Researcher: The target is a phage gp6-like head-tail connector protein from Alphaproteobacteria: MILTEVSAPSREAMPIRAFGEHLRLGSGFADDGSQDAILELYLRSAMAAIEARISRALLARSFVVAVSDWRSDACQPLPLAPVRSVESVALLTGEEDRAEVAPESWSLMRDDARPRLVGRFGRNLPRIPRGGRAEIRFVAGYGAAWGDVPADLRQAVFLLAAHFHENRGEGALSGRMIPFGVLMLIEAYRAIRIGRGAA

The starting design is a 79-residue minibinder: MIFFDEIRSFEEFARELEEFLENAERFGAEDAFVLLNDEDDELFLKYFNLNSPEFEEELEEFLEEIKEDFEKSERKKKQ

Here is the predicted structure of the unmutated complex.
Amino acid sequence: MILTEVSAPSREAMPIRAFGEHLRLGSGFADDGSQDAILELYLRSAMAAIEARISRALLARSFVVAVSDWRSDACQPLPLAPVRSVESVALLTGEEDRAEVAPESWSLMRDDARPRLVGRFGRNLPRIPRGGRAEIRFVAGYGAAWGDVPADLRQAVFLLAAHFHENRGEGALSGRMIPFGVLMLIEAYRAIRIGRGAA
Amino acid sequence: MIFFDEIRSFEEFARELEEFLENAERFGAEDAFVLLNDEDDELFLKYFNLNSPEFEEELEEFLEEIKEDFEKSERKKKQ
Repeated sequence: MILTEVSAPSREAMPIRAFGEHLRLGSGFADDGSQDAILELYLRSAMAAIEARISRALLARSFVVAVSDWRSDACQPLPLAPVRSVESVALLTGEEDRAEVAPESWSLMRDDARPRLVGRFGRNLPRIPRGGRAEIRFVAGYGAAWGDVPADLRQAVFLLAAHFHENRGEGALSGRMIPFGVLMLIEAYRAIRIGRGAA
Repeated sequence: MIFFDEIRSFEEFARELEEFLENAERFGAEDAFVLLNDEDDELFLKYFNLNSPEFEEELEEFLEEIKEDFEKSERKKKQ
């Protein structure tokens, strides 16, 4: 499974000034706007890490997920929650020939934690070509504005971004660890992965 | 960003990552985030500055590191 963001959230949706205030209160950081680009980078890095960890999109935007096989004949779980809409489904051959699936043949089964693409009227999803893949384009996220993100997830983003800021000379933007204090805030949002092959 | 989960081969990973980075550059992105889950469900974040003069070298080093990880995993399965 490969999940790709179609486009990043706009700069205007990024809470740069609120994050700068968070740093000022915690570290004496002076926010004169000259560091907005690096603060934005810390925020985007923190959001990407948290979103991947808990399988949630924070700010609403389009994604594409590519799968080589359906999870079951009639059902494909989507890799992020909450899903707002499914925009399109396509089947691609190993030669990259693309065929759009008629929207009338599939639907979104909404669920706050386990959104799924399903075959309409109890039918199976269309067969994925041998050696090919399916691509599902969908919108996921709590909303377009920072205030739409749950408060504990907003705090987790600021704590992780502040961690990157404090460790910037150590290559903090790459690595395997999310600090324990951040993990404690996001734990309840993590989807239960009951066998990745289970329907 | 791009997120890889349950990747079956290094060749698939490398192809998809290179296509993603080429598209990101074509659309004017300055930053790319690559996220991977390993076999133990541990998350790894890799950041690329697409405007860095070291970008191509950093990508090459990253791909070699991941290739070695796949090769180690394959030897372990054969033992």

How does it sit?

Modeller: Its first strand pairs with the target's N-terminal strand. Its second and third strands cover the target helix around Ala48 and Ala52, and the third also follows the target loop from Leu173 to Arg176. All structures and outcomes here are model predictions, so experiments might show something different.

Researcher: What does the binder replacement p.Leu35Gln do?

Modeller: It is predicted to be severely damaging. Leu35, on the second strand, covers target Ala48 and Ala52, whereas the variant has no reliable docking position. A polar amide probably suits those methyl groups poorly.

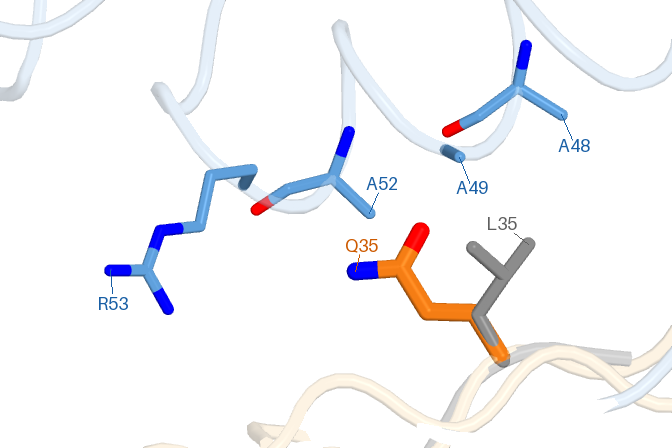
p.Leu35Gln overlaid on the earlier pose near target Ala48 and Ala52, with the old side chain gray, the new one orange and target residues blue. Each close-up shows one of several predicted models, with close polar atoms joined by dashes; the discussion ignores those that don't recur across predictions.

Researcher: And p.Lys46Arg, on the third strand?

Modeller: That is predicted to strengthen binding, and it becomes the reference, the design that subsequent variants build on. Lysine only grazes target Ser174, while arginine rests against target Ala172. Binder Glu6 also gains a salt bridge to target Arg71, but some packing disappears, so the cause is uncertain.

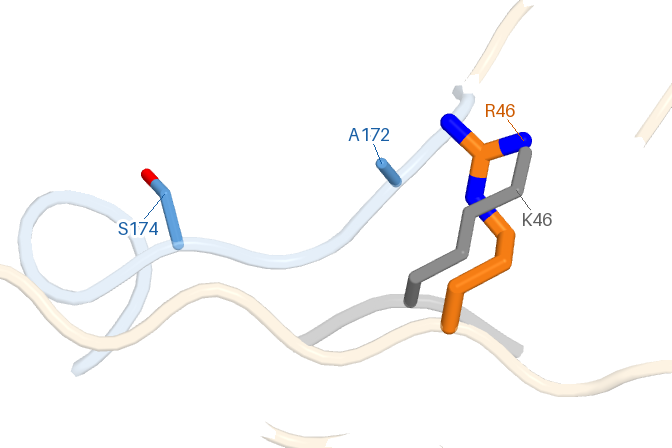
p.Lys46Arg beside target Ala172 and Ser174.

Researcher: How does p.Phe33Glu fare?

Modeller: We expect a much weaker binder. The second-strand ring lies across target Leu41, Arg44 and Ser45, and with glutamate the complex cannot be placed with confidence. Putting a charge against this helix face may be costly.

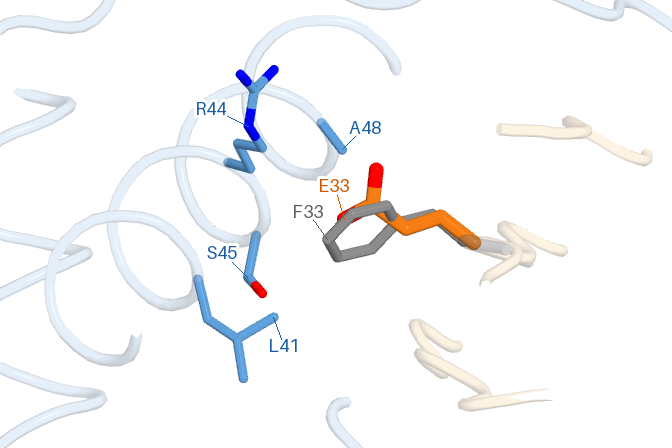
p.Phe33Glu overlaid on the earlier pose, with target Leu41, Arg44 and Ser45.

Researcher: What about p.Phe20Trp/p.Asn37Arg?

Modeller: The pair is predicted to be advantageous and enters the reference. In the first helix, Trp20 touches target Thr4 more lightly than phenylalanine does. On the second strand, Asn37 hardly reaches the target, but Arg37 hydrogen-bonds to the backbone of target Ala52, despite nearing the like charge of target Arg193. That bond may help, though neither replacement can be credited separately.

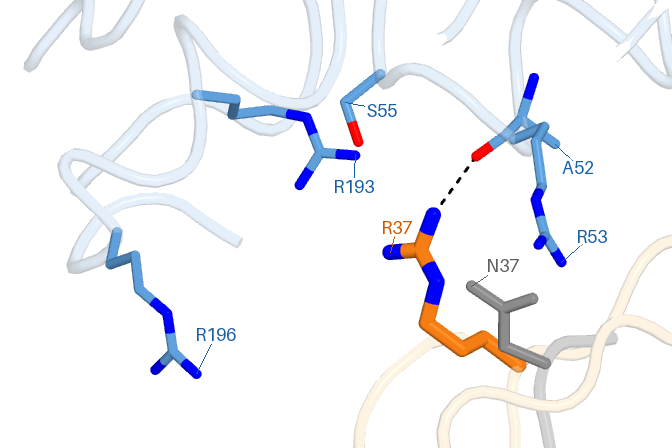
p.Asn37Arg among target Ala52, Ser55 and Arg193.

Researcher: What happens with p.Leu45Trp?

Modeller: It is predicted to stabilize the complex, so the reference takes it too. This third-strand leucine contacts target Leu173. Tryptophan reaches target Ala49, Phe164 and the stretch from Ser174 to Ile178, and the backbone hydrogen bond shifts from target Leu173 to Gly175. The large ring plausibly fills space between helices and loop. Meanwhile, binder Phe33 leaves target Leu41 and Arg44 and meets Ala48.

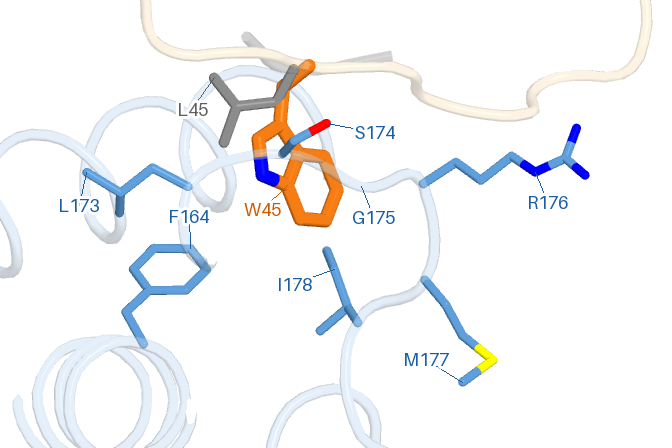
p.Leu45Trp with target Phe164 and the loop from Leu173 to Ile178.

Researcher: And p.Ile7Phe, in the loop after the first strand?

Modeller: Binding is predicted to weaken sharply. Isoleucine brushes target Met1 and Ile2. Phenylalanine presses against target Ile2, but the binder's own Ile2 loses its contact with that residue. The ring may disturb the fit of the paired strands.

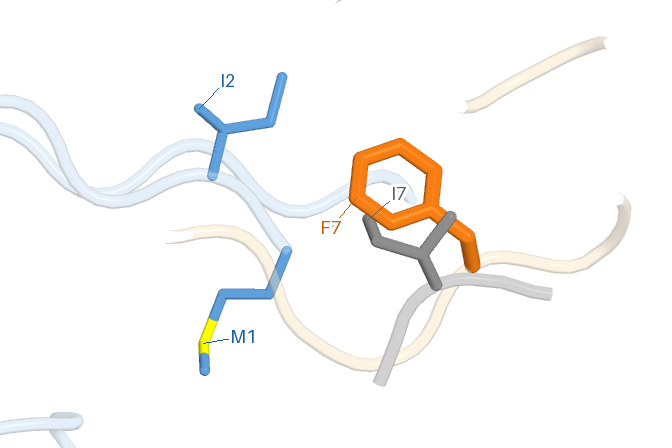
p.Ile7Phe near target Met1 and Ile2.

Researcher: What does p.Phe33Asn do?

Modeller: It is predicted to be tolerated, leaving the reference unchanged. Asparagine keeps the ring's contacts with target Ser45 and Ala48 and adds a hydrogen bond to Ser45. Its neutrality may explain the contrast with glutamate, although that variant lacks Trp45 and has different surroundings.

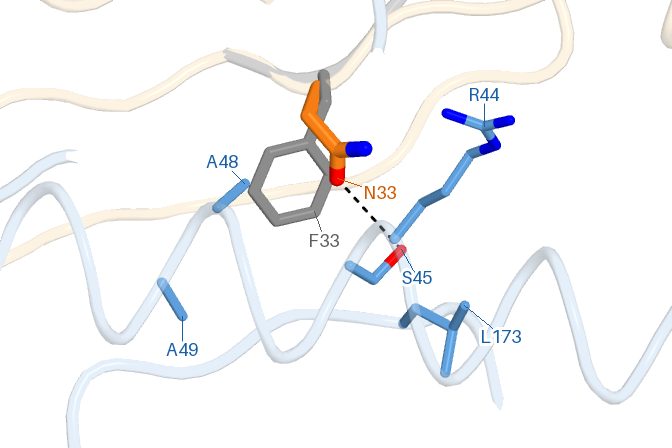
p.Phe33Asn beside target Ser45 and Ala48.

Researcher: How about p.Tyr47Leu?

Modeller: Predicted binding stays about level, and tyrosine remains. At this third-strand position, both residues touch target Leu41 and Leu173 and form a backbone hydrogen bond with Leu173. Nonpolar contact seems sufficient, without a ring or hydroxyl.

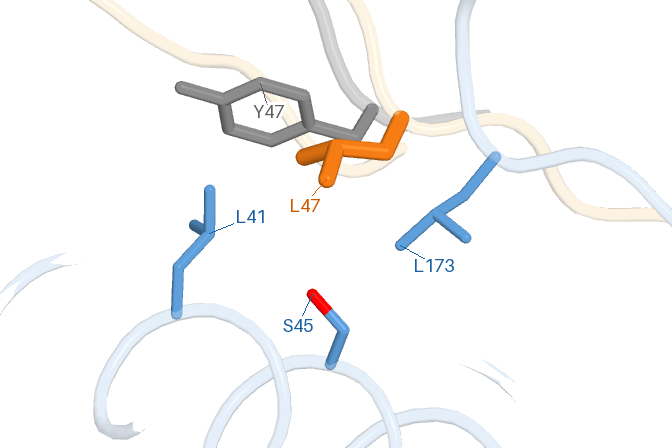
p.Tyr47Leu with target Leu41 and Leu173.

Researcher: And p.Phe4Thr, on the first strand?

Modeller: That is predicted to destabilize the complex greatly. Phe4 leans on target Ile2, and the threonine variant yields no dependable arrangement. Threonine suits strands, so the loss of hydrophobic bulk is the likelier problem.

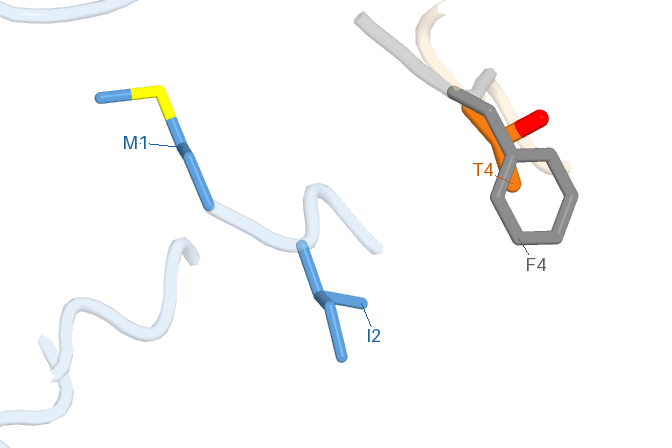
p.Phe4Thr overlaid on the earlier pose near target Met1 and Ile2.

Researcher: What about p.Leu35Ile?

Modeller: We expect a comparable binder, so leucine stays. In the reference it contacts target Ala48, while isoleucine reaches Ala52 as well. Together with the glutamine variant, this suggests that nonpolar character matters more than exact shape.

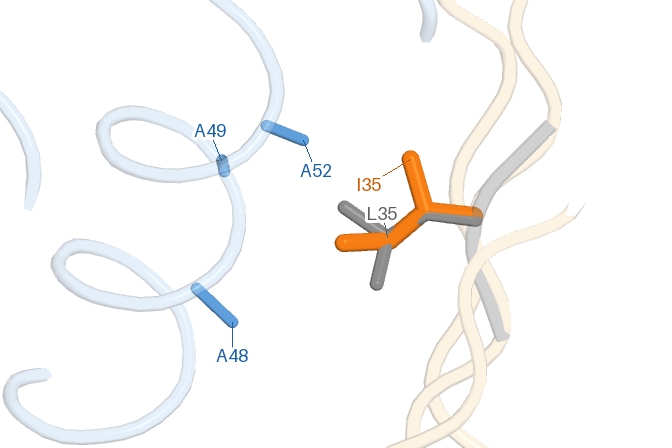
p.Leu35Ile facing target Ala48 and Ala52.

Researcher: How does p.Ile7Phe/p.Lys72Glu fare?

Modeller: The combination is predicted to be highly damaging. Position 72, in the second helix, has no lasting target contact with either charge. Phe7 loses even isoleucine's light touch, and binder Ile2 separates from target Ile2 and Thr4. Since Phe7 alone is also predicted to be damaging, it is the likelier cause.

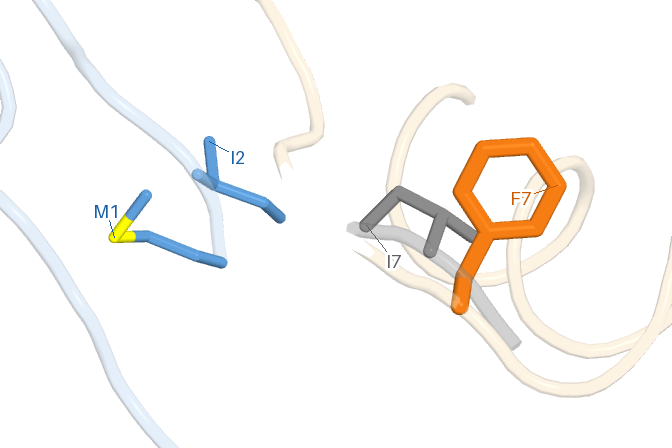
p.Ile7Phe with target Met1 and Ile2.

Researcher: And p.Phe33Asn/p.Asp69Gln?

Modeller: Little change in binding is predicted, and neither is kept. Asn33 again preserves the contacts with target Ser45 and Ala48 and hydrogen-bonds to Ser45. In the second helix, Asp69 makes no persistent target contact and Gln69 merely skims target Arg176, apparently adding little.

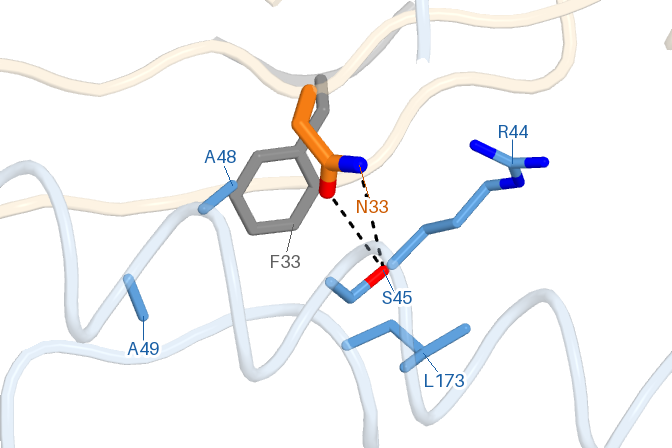
p.Phe33Asn near target Ser45, Ala48 and Ala49.

Researcher: What does p.Glu16Asp do?

Modeller: It is predicted to be tolerated without improving on the reference. Both first-helix acids touch target Ile2, so shortening the side chain while keeping its charge seems to cost little.

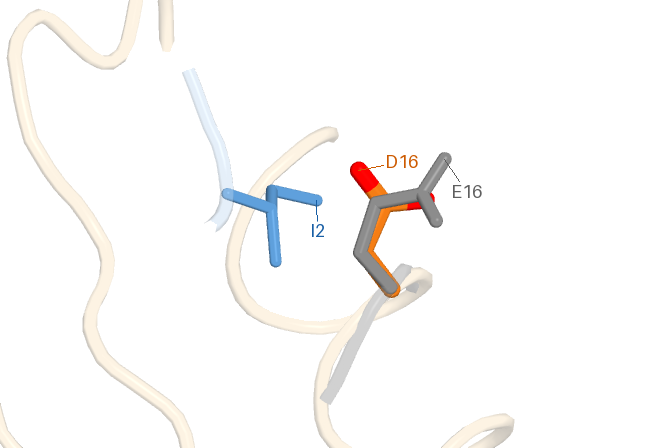
p.Glu16Asp beside target Ile2.

Researcher: How about p.Glu6Gly?

Modeller: The variant is expected to bind about as well, and the reference stands. Glycine gives up this loop position's salt bridge to target Arg71, while binder Met1 regains a backbone pairing with target Glu5. The bridge appears dispensable, perhaps because it is exposed to water.

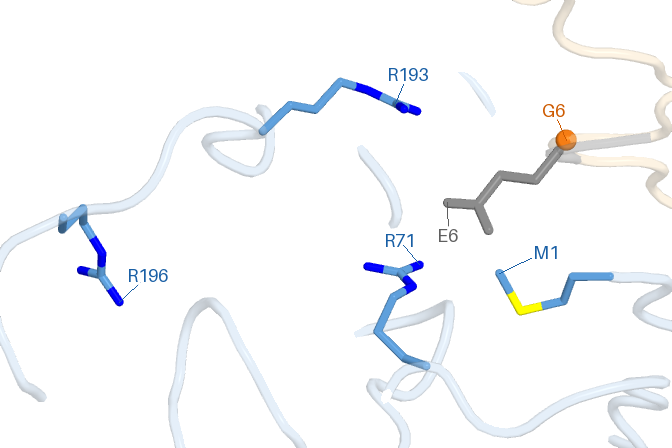
p.Glu6Gly with target Met1, Arg71, Arg193 and Arg196.

Researcher: What happens with p.Arg8Ser/p.Leu43Phe?

Modeller: A far weaker binder is expected. In the loop, serine loses arginine's faint contact with target Ser68 and Asp69. On the third strand, phenylalanine keeps leucine's contacts with target Ala49, Ala52 and Arg53 and adds Ile178, but binder Arg37 loses a hydrogen bond to target Ser55. Crowding is possible, though the effects of the replacements cannot be separated.

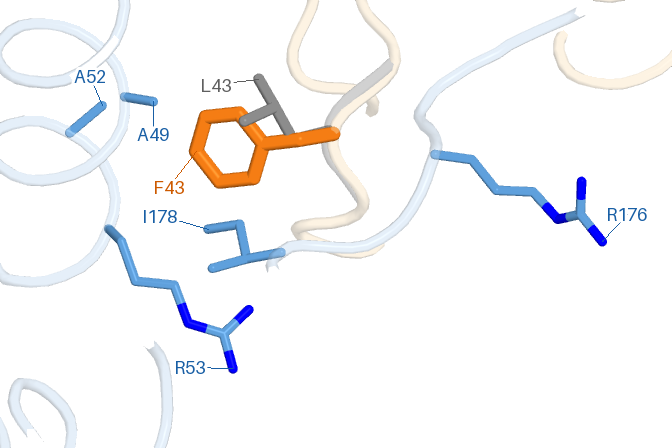
p.Leu43Phe, with the old binder overlaid on the new pose, near target Ala49, Ala52, Arg53 and Ile178.

Researcher: And p.Asp5Gly?

Modeller: It is predicted to weaken binding substantially. On the first strand, Asp5 pairs its backbone with target Met1 and forms a salt bridge to target Arg193. Glycine retains only a glancing contact with Met1, and binder Ile2 leaves target Thr4. Both the missing charge and a more flexible strand could contribute.

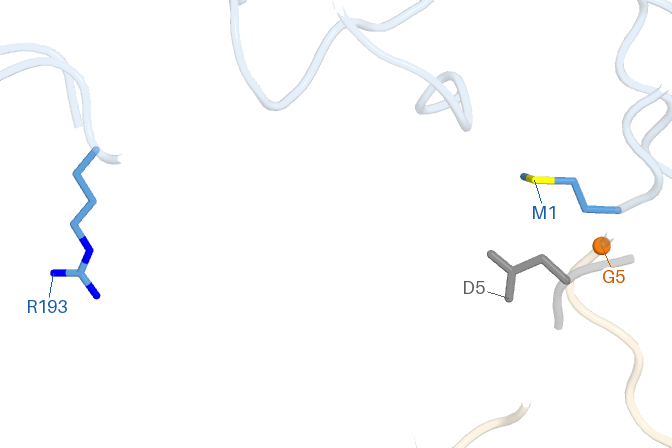
p.Asp5Gly near target Met1 and Arg193.

Researcher: Which design is best overall?

Modeller: The one carrying p.Phe20Trp/p.Asn37Arg/p.Leu45Trp/p.Lys46Arg. It is expected to be a much stronger binder than the start, with a confidently modelled interface: MIFFDEIRSFEEFARELEEWLENAERFGAEDAFVLLRDEDDELFWRYFNLNSPEFEEELEEFLEEIKEDFEKSERKKKQ

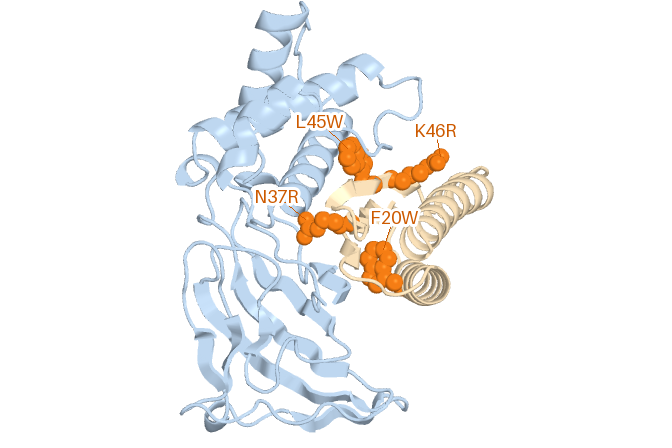
The final complex, with the target pale blue, the binder pale orange and side chains differing from the start shown as orange spheres.

Researcher: So what does this target want from a binder?

Modeller: The predictions favor an intact pairing with its N-terminal strand, supported by the binder's bulky Phe4 and acidic Asp5. Along its helix and loop, they favor leucine or isoleucine at binder position 35, tryptophan at 45 reaching target Phe164, arginine at 46, and tyrosine or leucine at 47. Binder Trp20 and Arg37 are supported only as a pair, and position 33 accepts phenylalanine or neutral asparagine.

They disfavor threonine at binder position 4, glycine at 5, phenylalanine at 7, glutamate at 33, glutamine at 35, and Ser8 combined with Phe43. The binder's Glu6 salt bridge and the length of its acid at 16 appear to matter little.